Researcher: The target is a YCII-related domain-containing protein from Actinomycetes, possibly just one domain of it, and the binder is a nanobody.

Target sequence: MATFAVTYTYSDATTAGRDEHRPRHVEFLKSVFEEGLLVKSGPFGPEEAPGALLIIKGENKVEVETLMNRDPFHQNNLIDQREIRQWNIFFGADQN

Starting nanobody: QVQLVESGGGLVQPGGSLRLSCVASGFEFQKKQENWFRQAPGKEREFVAGVLLIIGLEYYADSVKGRFTVSRDDAKNTVYLQMNSLKPEDTGVYYCKRSDRGGGEDLWGQGTQVTVSS

Structure prediction before any mutation:
């Protein structure tokens, strides 16, 4: 089981679409959490470029990509850029 | 005691088919992820296919997409791997693995041999 950093970059052009689809996006994230795969997620702060960070567990990148393709934000072309990178935790791996 | 037992391996010619089964005994199947891996002699174990139980999502390594299908029967606590259009490079020992999200160790079956040879 590995950990992946998933980053979303949003454009202002998709703000209304993201607002419209947010309930289904949240339902998707709840399901990922119930699978035990969502560690943490949230939007970047208001002074940052619009986007989000999601910390996702998976066996491999194929699993995480396939899973995140189910995000309504992805399915409705509401994400300007998505990056999925394996994240090797040096500090904080053992904190509960 | 929880065990994973694979079955269905064998010798088959190129282009043939096999169906592997992975039975989990003595445990809850819900909230667990089950995956198939394979290992050729002298090589590292590699991911083949998997399924997420709650979401119902199947996912496959590029090398097997369109040829292999994973499915499950929750009533029998069984996951299947249907392997079609088999190639010599599919030869290896096939393992099922259950991942524990609650911090326990991963559980592996003992494996079943698949040999694709003319």
């Amino acid at each position: 089981m590995a950990t992946f950093a998933v980053t979303y970059t949003y454009s202002d052009a998709t703000t209304a679409g993201r607002d419209e689809h947010r309930p289904r996006h949240v339902e998707f994230l709840k399901s990922v959490f119930e699978e035990g795969l969502l560690v943490k997620s949230g939007p970047f702060g208001p002074e940052e470029a619009p986007g989000a960070l999601l910390i996702i567990k998976g066996e491999n990148k194929v699993e995480v990509e396939t899973l995140m393709n189910r995000d309504p934000f992805h399915q409705n072309n509401l994400i300007d850029q998505r990056e999925i990178r394996q994240w090797n935790i040096f500090f904080g791996a053992d904190q509960n | 005691q929880v065990q994973l037992v694979e079955s269905g391996g064998g010798l088959v010619q190129p282009g043939g088919s096999l169906r592997l089964s992975c039975v989990a005994s003595g445990f809850e199947f819900q909230k667990k992820q089950e995956n198939w891996f394979r290992q050729a002699p002298g090589k590292e174990r590699e991911f083949v296919a998997g399924v997420l139980l709650i979401i119902g999502l199947e996912y496959y390594a590029d090398s097997v997409k369109g040829r292999f299908t994973v499915s499950r029967d929750d009533a029998k606590n069984t996951v299947y791997l249907q392997m079609n259009s088999l190639k010599p490079e599919d030869t290896g020992v096939y393992y099922c693995k259950r991942s524990d999200r609650g911090g326990g160790e991963d559980l592996w079956g003992q494996g079943t041999q698949v040999t694709v040879s003319s």

Where is the site?

Modeller: It spans two helical stretches of the target, one bearing S31, E34 and E35, the other V62, E63, T66, L67 and R70. Strand residue G58 and loop residues M1, L37, E59 and N60 complete it. Every complex here is a computed model, and every binding outcome is a prediction rather than a measurement. Numbering runs sequentially along each chain, without an antibody scheme.

Researcher: Each candidate builds on the incumbent, the best design so far. Would you keep or drop R101V, in the nanobody's CDR3?

Modeller: Either way; predicted binding hardly shifts, so the incumbent stays. R101 lies against the target's M1, G36 and L37 and forms a salt bridge with E63. Valine makes no lasting contact, and the binder's I55 also leaves target S31. The arginine's contacts seem dispensable here.

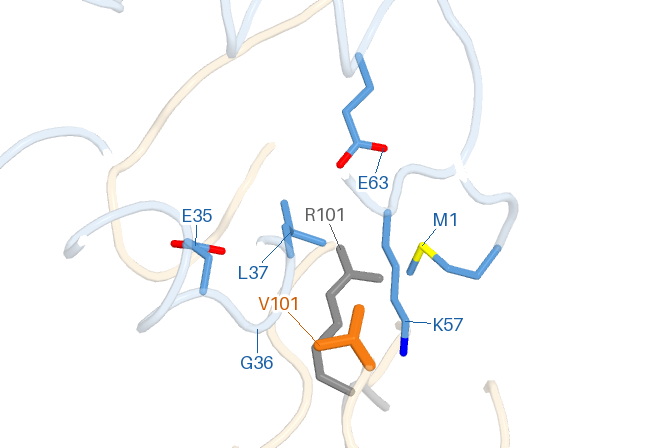
R101V near target M1, G36, L37 and E63, with the old side chain gray, the new one orange and target residues blue. Each close-up shows one of several predicted models, with close polar atoms joined by dashes; some don't hold up in repeat predictions, and the text doesn't count them.

Researcher: Does G56N, in CDR2, do anything to binding?

Modeller: Yes, it strengthens predicted binding and becomes the incumbent. Glycine and asparagine both only graze the target's R70. The binder's R101 gains a hydrogen bond to the backbone of target K57, but its I54 and I55 lose backbone hydrogen bonds to target E35, and I55 leaves S31. That exchange doesn't clearly explain the gain.

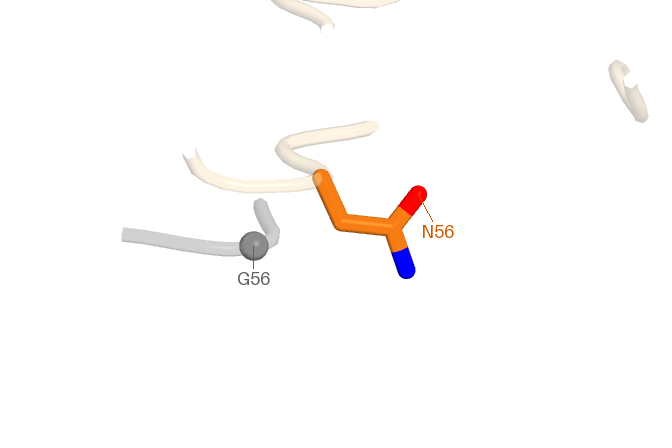
G56N, with no target residue close enough to be drawn.

Researcher: Is Q33H/E58T/Y59S a stronger binder than the incumbent, or a weaker one?

Modeller: A far weaker one in the predictions, with no reliable placement on the target. In the incumbent, Q33 in CDR1 hydrogen-bonds to target E63. In CDR2, E58 brushes target T66, while Y59 covers V62, E63 and T66. Serine cannot replace a tyrosine's broad surface, which may matter, but the three swaps can't be separated.

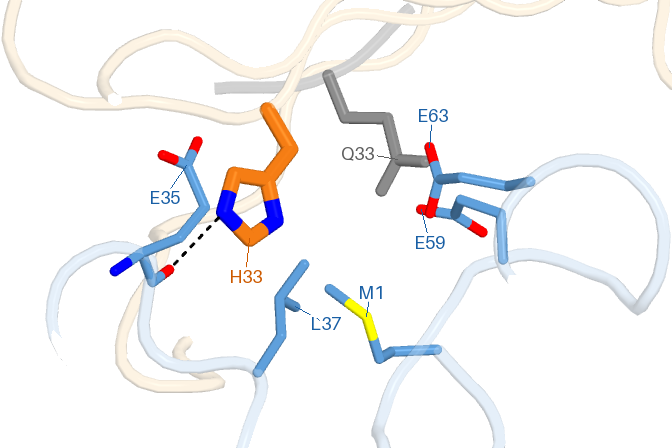
Q33H with target M1, E35, L37, E59 and E63.

Researcher: Suppose Q33R/L57V/G103T goes in. What happens to binding?

Modeller: Predicted binding decreases sharply, and no convincing complex emerges. The swaps alter the binder's Q33, which hydrogen-bonds to target E63, and its CDR2 residue L57, which rests on target T66, L67 and R70. G103, in CDR3, has no stable contact to lose. This candidate alone can't say which swap is responsible.

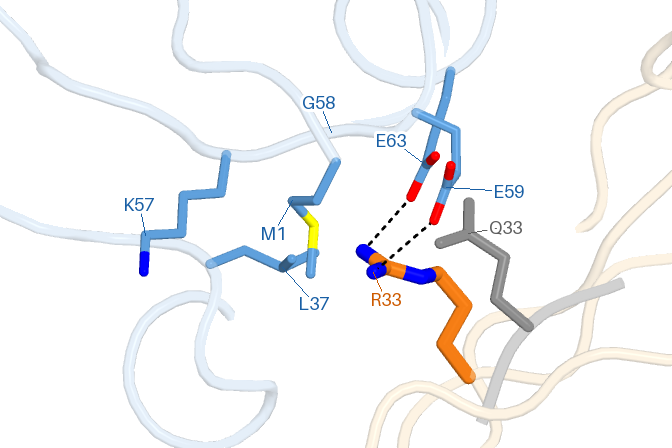
Q33R with target M1, L37, E59 and E63.

Researcher: Is binding gained or reduced with S99G, in CDR3?

Modeller: Greatly reduced, by prediction, and the pose becomes uncertain. The incumbent's S99 only skims the target's M1, so lost contact hardly explains it. Glycine allows more backbone conformations, and it may loosen a loop that needs to hold its shape.

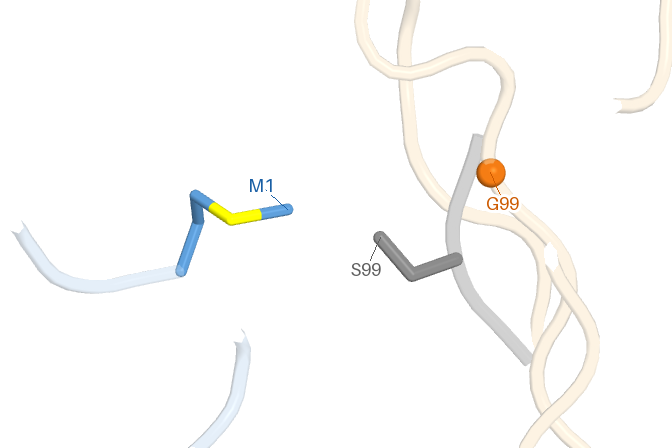
S99G beside target M1.

Researcher: Would you keep or drop L52I/K97T/R101F?

Modeller: Drop it; predicted binding suffers badly, with no dependable pose. The binder's L52, in CDR2, normally meets target L37, and K97, in CDR3, forms a salt bridge with target E59. R101 touches the target's M1 and L37, bonds to the K57 backbone and pairs with E63. Removing two positive charges facing glutamates could be costly, though R101 was replaceable earlier and the reshaped residue 52 may contribute.

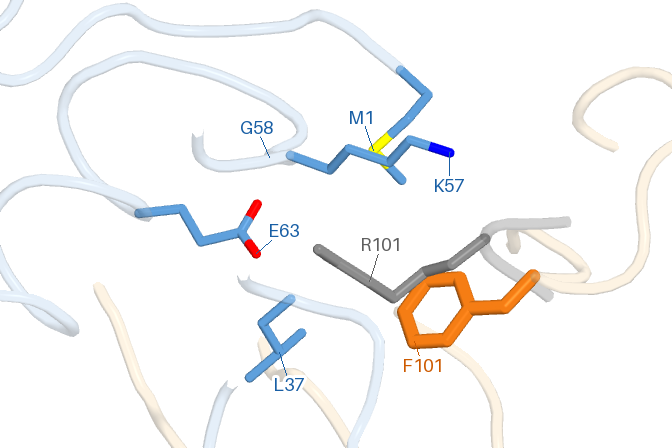
R101F laid onto the earlier design's pose, with target M1, L37, K57 and E63.

Researcher: Does I54R, in CDR2, change binding at all?

Modeller: Yes, it strengthens it in the model, and this is the new incumbent. Isoleucine merely lies against the target's E35. Arginine keeps that contact and adds a salt bridge, plausibly because its long chain can follow the glutamate while its tip meets the charge. The gain comes even though the binder's L52 leaves target L37 and R101 loses its bond to target K57.

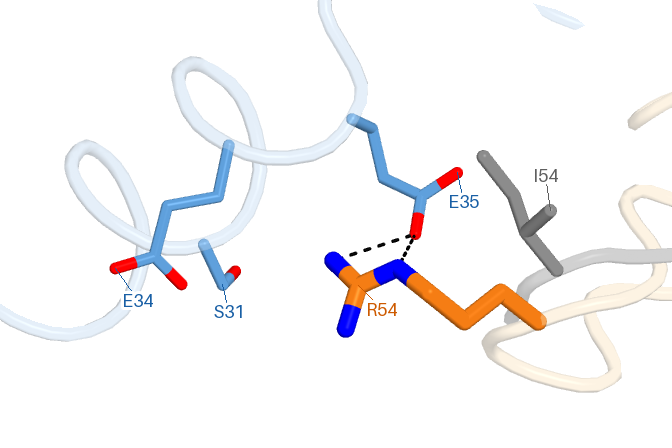
I54R with target S31, E34 and E35.

Researcher: Which describes L57V on its own, a stronger binder or a weaker one?

Modeller: A much weaker one, as predicted. Valine still touches the same target residues as leucine, T66, L67 and R70, so the list of partners doesn't explain the loss. Being shorter and branched next to the backbone, it may fit that helical surface less snugly. This swap could also account for the earlier Q33R/L57V/G103T result.

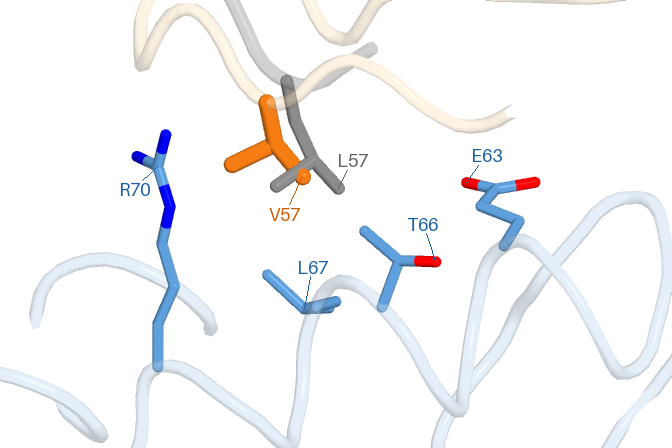
L57V with target E63, T66, L67 and R70.

Researcher: What happens to binding with K32L/Q33R, both in CDR1?

Modeller: Predicted binding increases, and the pair joins the incumbent. K32 has no settled contact, whereas leucine reaches the target's L37. R33 trades glutamine's hydrogen bond to target E63 for a salt bridge and also lies along E59. The binder's L52 now meets target L37 and E63, and its Y59 hydrogen-bonds to E63, while R101 leaves M1 and L37. Both swaps suit their partners chemically, so neither gets sole credit.

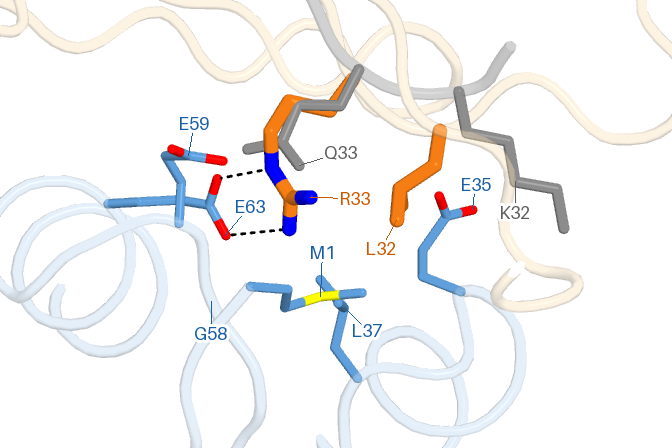
K32L/Q33R with target L37, E59 and E63.

Researcher: Is binding gained or reduced with E58W, in CDR2?

Modeller: Reduced, the model says, so the incumbent stands. Tryptophan, like glutamate, only brushes the target's T66, and the binder's L52 loses its contacts with target L37 and E63. The large ring appears to add no useful surface and may disturb its neighbours.

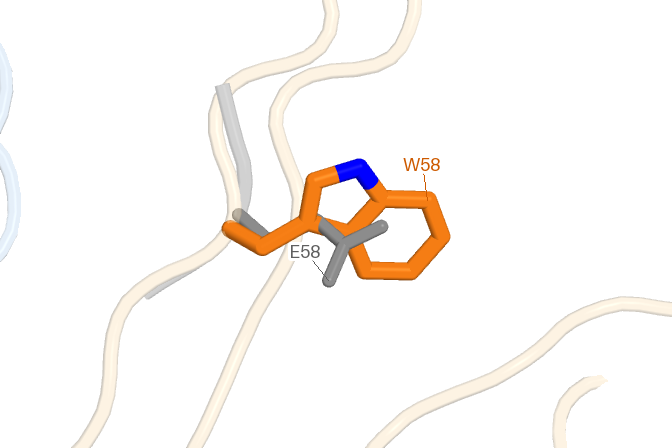
E58W, with no target residue within drawing range.

Researcher: Keep or drop F29T/Q30S/I55L?

Modeller: Keep it; predicted binding improves, making it the incumbent. CDR1 positions 29 and 30 stay clear of the target before and after. In CDR2, L55 does what isoleucine does, lying against target E35 and hydrogen-bonding through its backbone to R70. The new interaction is a salt bridge from the binder's R101 to E35. The benefit may be indirect, and no single swap can claim it.

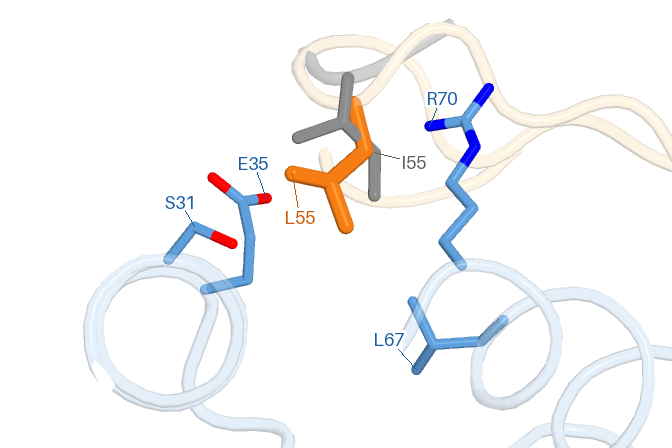
I55L with target S31, E35, L67 and R70.

Researcher: Does L52F do anything to binding?

Modeller: Yes, it weakens predicted binding, so leucine stays. Leucine touches target L37 and E63, while phenylalanine touches L37 and E35. The binder's R33 picks up packing with target M1 and E63, but its L32 leaves L37 and its N35 leaves target E59. The ring may be too bulky to share this space with CDR1.

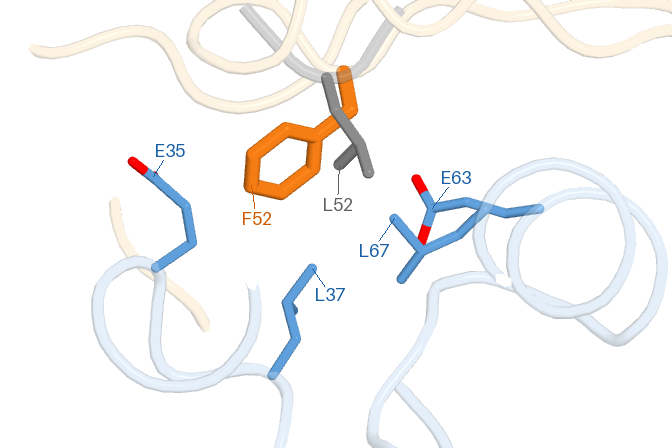
L52F with target E35, L37, E63 and L67.

Researcher: Is L32F/L52Q/Y59K a stronger or a weaker binder?

Modeller: A far weaker one in the model, which can't place it with confidence. The swaps replace both binder leucines that meet target L37, one with a ring and one with a polar amide. They also remove the tyrosine that covers target V62, E63 and T66 and hydrogen-bonds to E63. Lysine might seem suited to that glutamate, but it doesn't rescue this combination.

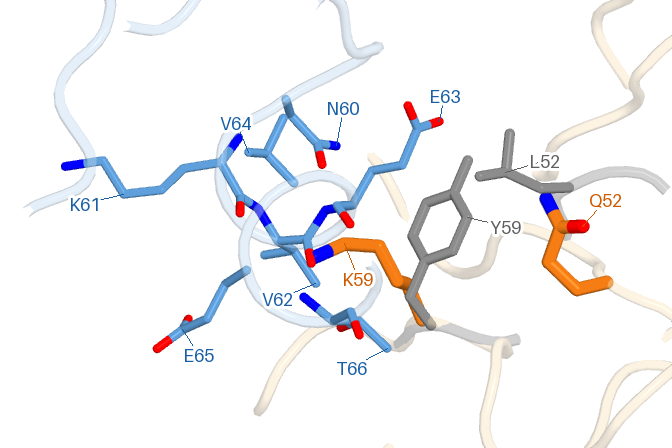
Y59K and L52Q laid onto the earlier design's pose, with target V62, E63 and T66.

Researcher: Say L52R/L55P/L57I goes into CDR2. What happens?

Modeller: Predicted binding falls steeply, again without a trustworthy pose. Arginine puts a charge where leucine meets target L37. Proline constrains a backbone that hydrogen-bonds to target R70. Isoleucine, replacing the leucine on target T66, L67 and R70, branches early just as valine does. Any of these could hurt.

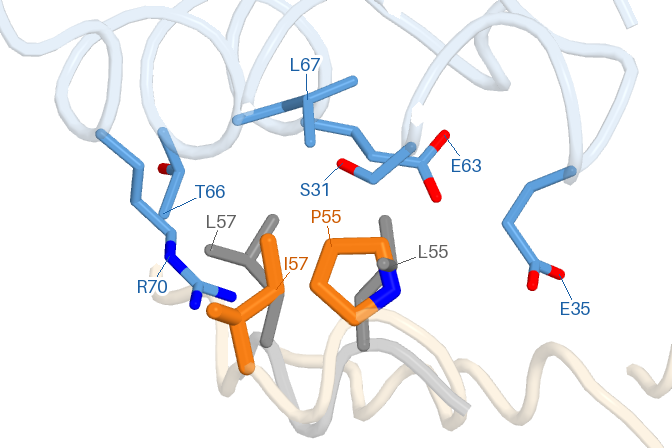
L55P and L57I with target E35, T66, L67 and R70.

Researcher: Is binding gained or reduced with L32I/R101Y?

Modeller: Neither; predicted binding is about unchanged, and the incumbent remains. I32 loses leucine's contact with target L37, as does the binder's L52, and its N35 leaves target E59. Y101 replaces arginine's salt bridge to target E35 with a hydrogen bond and packs against M1, E35 and L37. The binder's K31 also reaches E35, including its backbone, and R33 packs against target E63. Gains and losses seem to cancel.

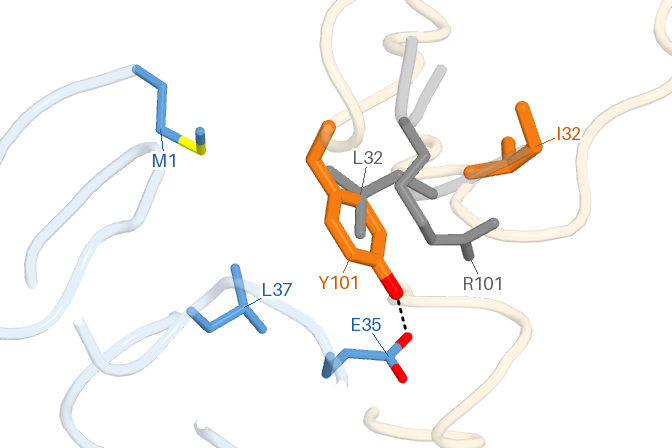
L32I/R101Y with target M1, E35 and L37, the old binder laid onto the new pose.

Researcher: Would you keep or drop N35K/L55Y/N56G?

Modeller: Drop it; predicted binding suffers greatly, and the pose shifts. The binder's residue 35 moves from target E59 to a salt bridge with E63. Y55 meets target S31 instead of E35, and both 55 and 56 lose their backbone hydrogen bonds to R70. The binder's R33 and R54 gain backbone-involving hydrogen bonds with target E35, but R33 gives up E59 and E63, and L32 leaves L37. The new salt bridge apparently can't repay all that.

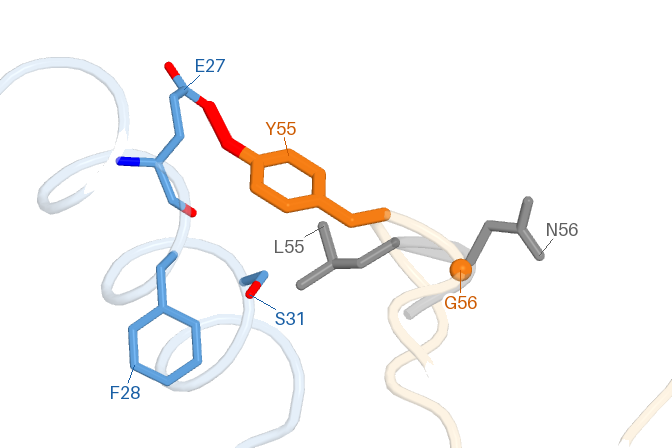
L55Y and N56G with target E27, F28 and S31, the old binder laid onto the new pose.

Researcher: Which design is best overall?

Modeller: The one carrying F29T/Q30S/K32L/Q33R/I54R/I55L/G56N. It is predicted to bind far better than the starting nanobody, with a confidently modelled interface.

Its sequence is: QVQLVESGGGLVQPGGSLRLSCVASGFETSKLRENWFRQAPGKEREFVAGVLLRLNLEYYADSVKGRFTVSRDDAKNTVYLQMNSLKPEDTGVYYCKRSDRGGGEDLWGQGTQVTVSS

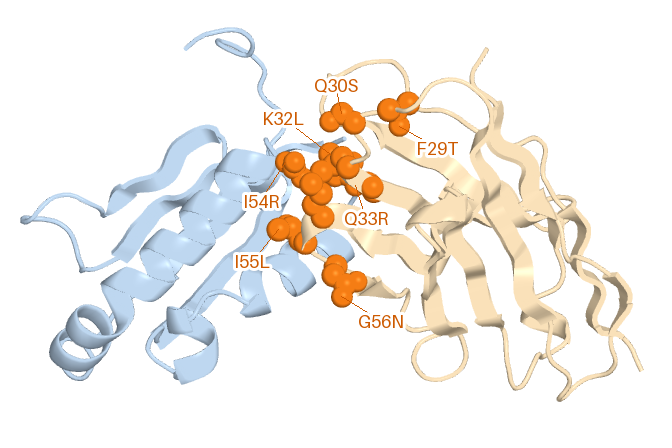
The whole final complex, target pale blue and binder pale orange, with side chains that differ from the start as orange spheres.

Researcher: So what does this target want from a binder?

Modeller: The predictions favor positive charges at its glutamates: binder R54 at E35, R33 at E63 and K97 at E59, with R54 the only one tested alone. Alongside those they favor close packing, with binder L32 and L52 at target L37, L57 on T66, L67 and R70, and Y59 across V62, E63 and T66. The backbones of binder L55 and N56 hold target R70, while position 101 is more forgiving.

They disfavor valine at binder position 57, bulky rings at 52 or 58, and glycine at 99. Every candidate that replaces L52, L57 or Y59 fares worse, though Y59 only ever changes alongside other swaps. Added charge seems to help when the surrounding fit is preserved.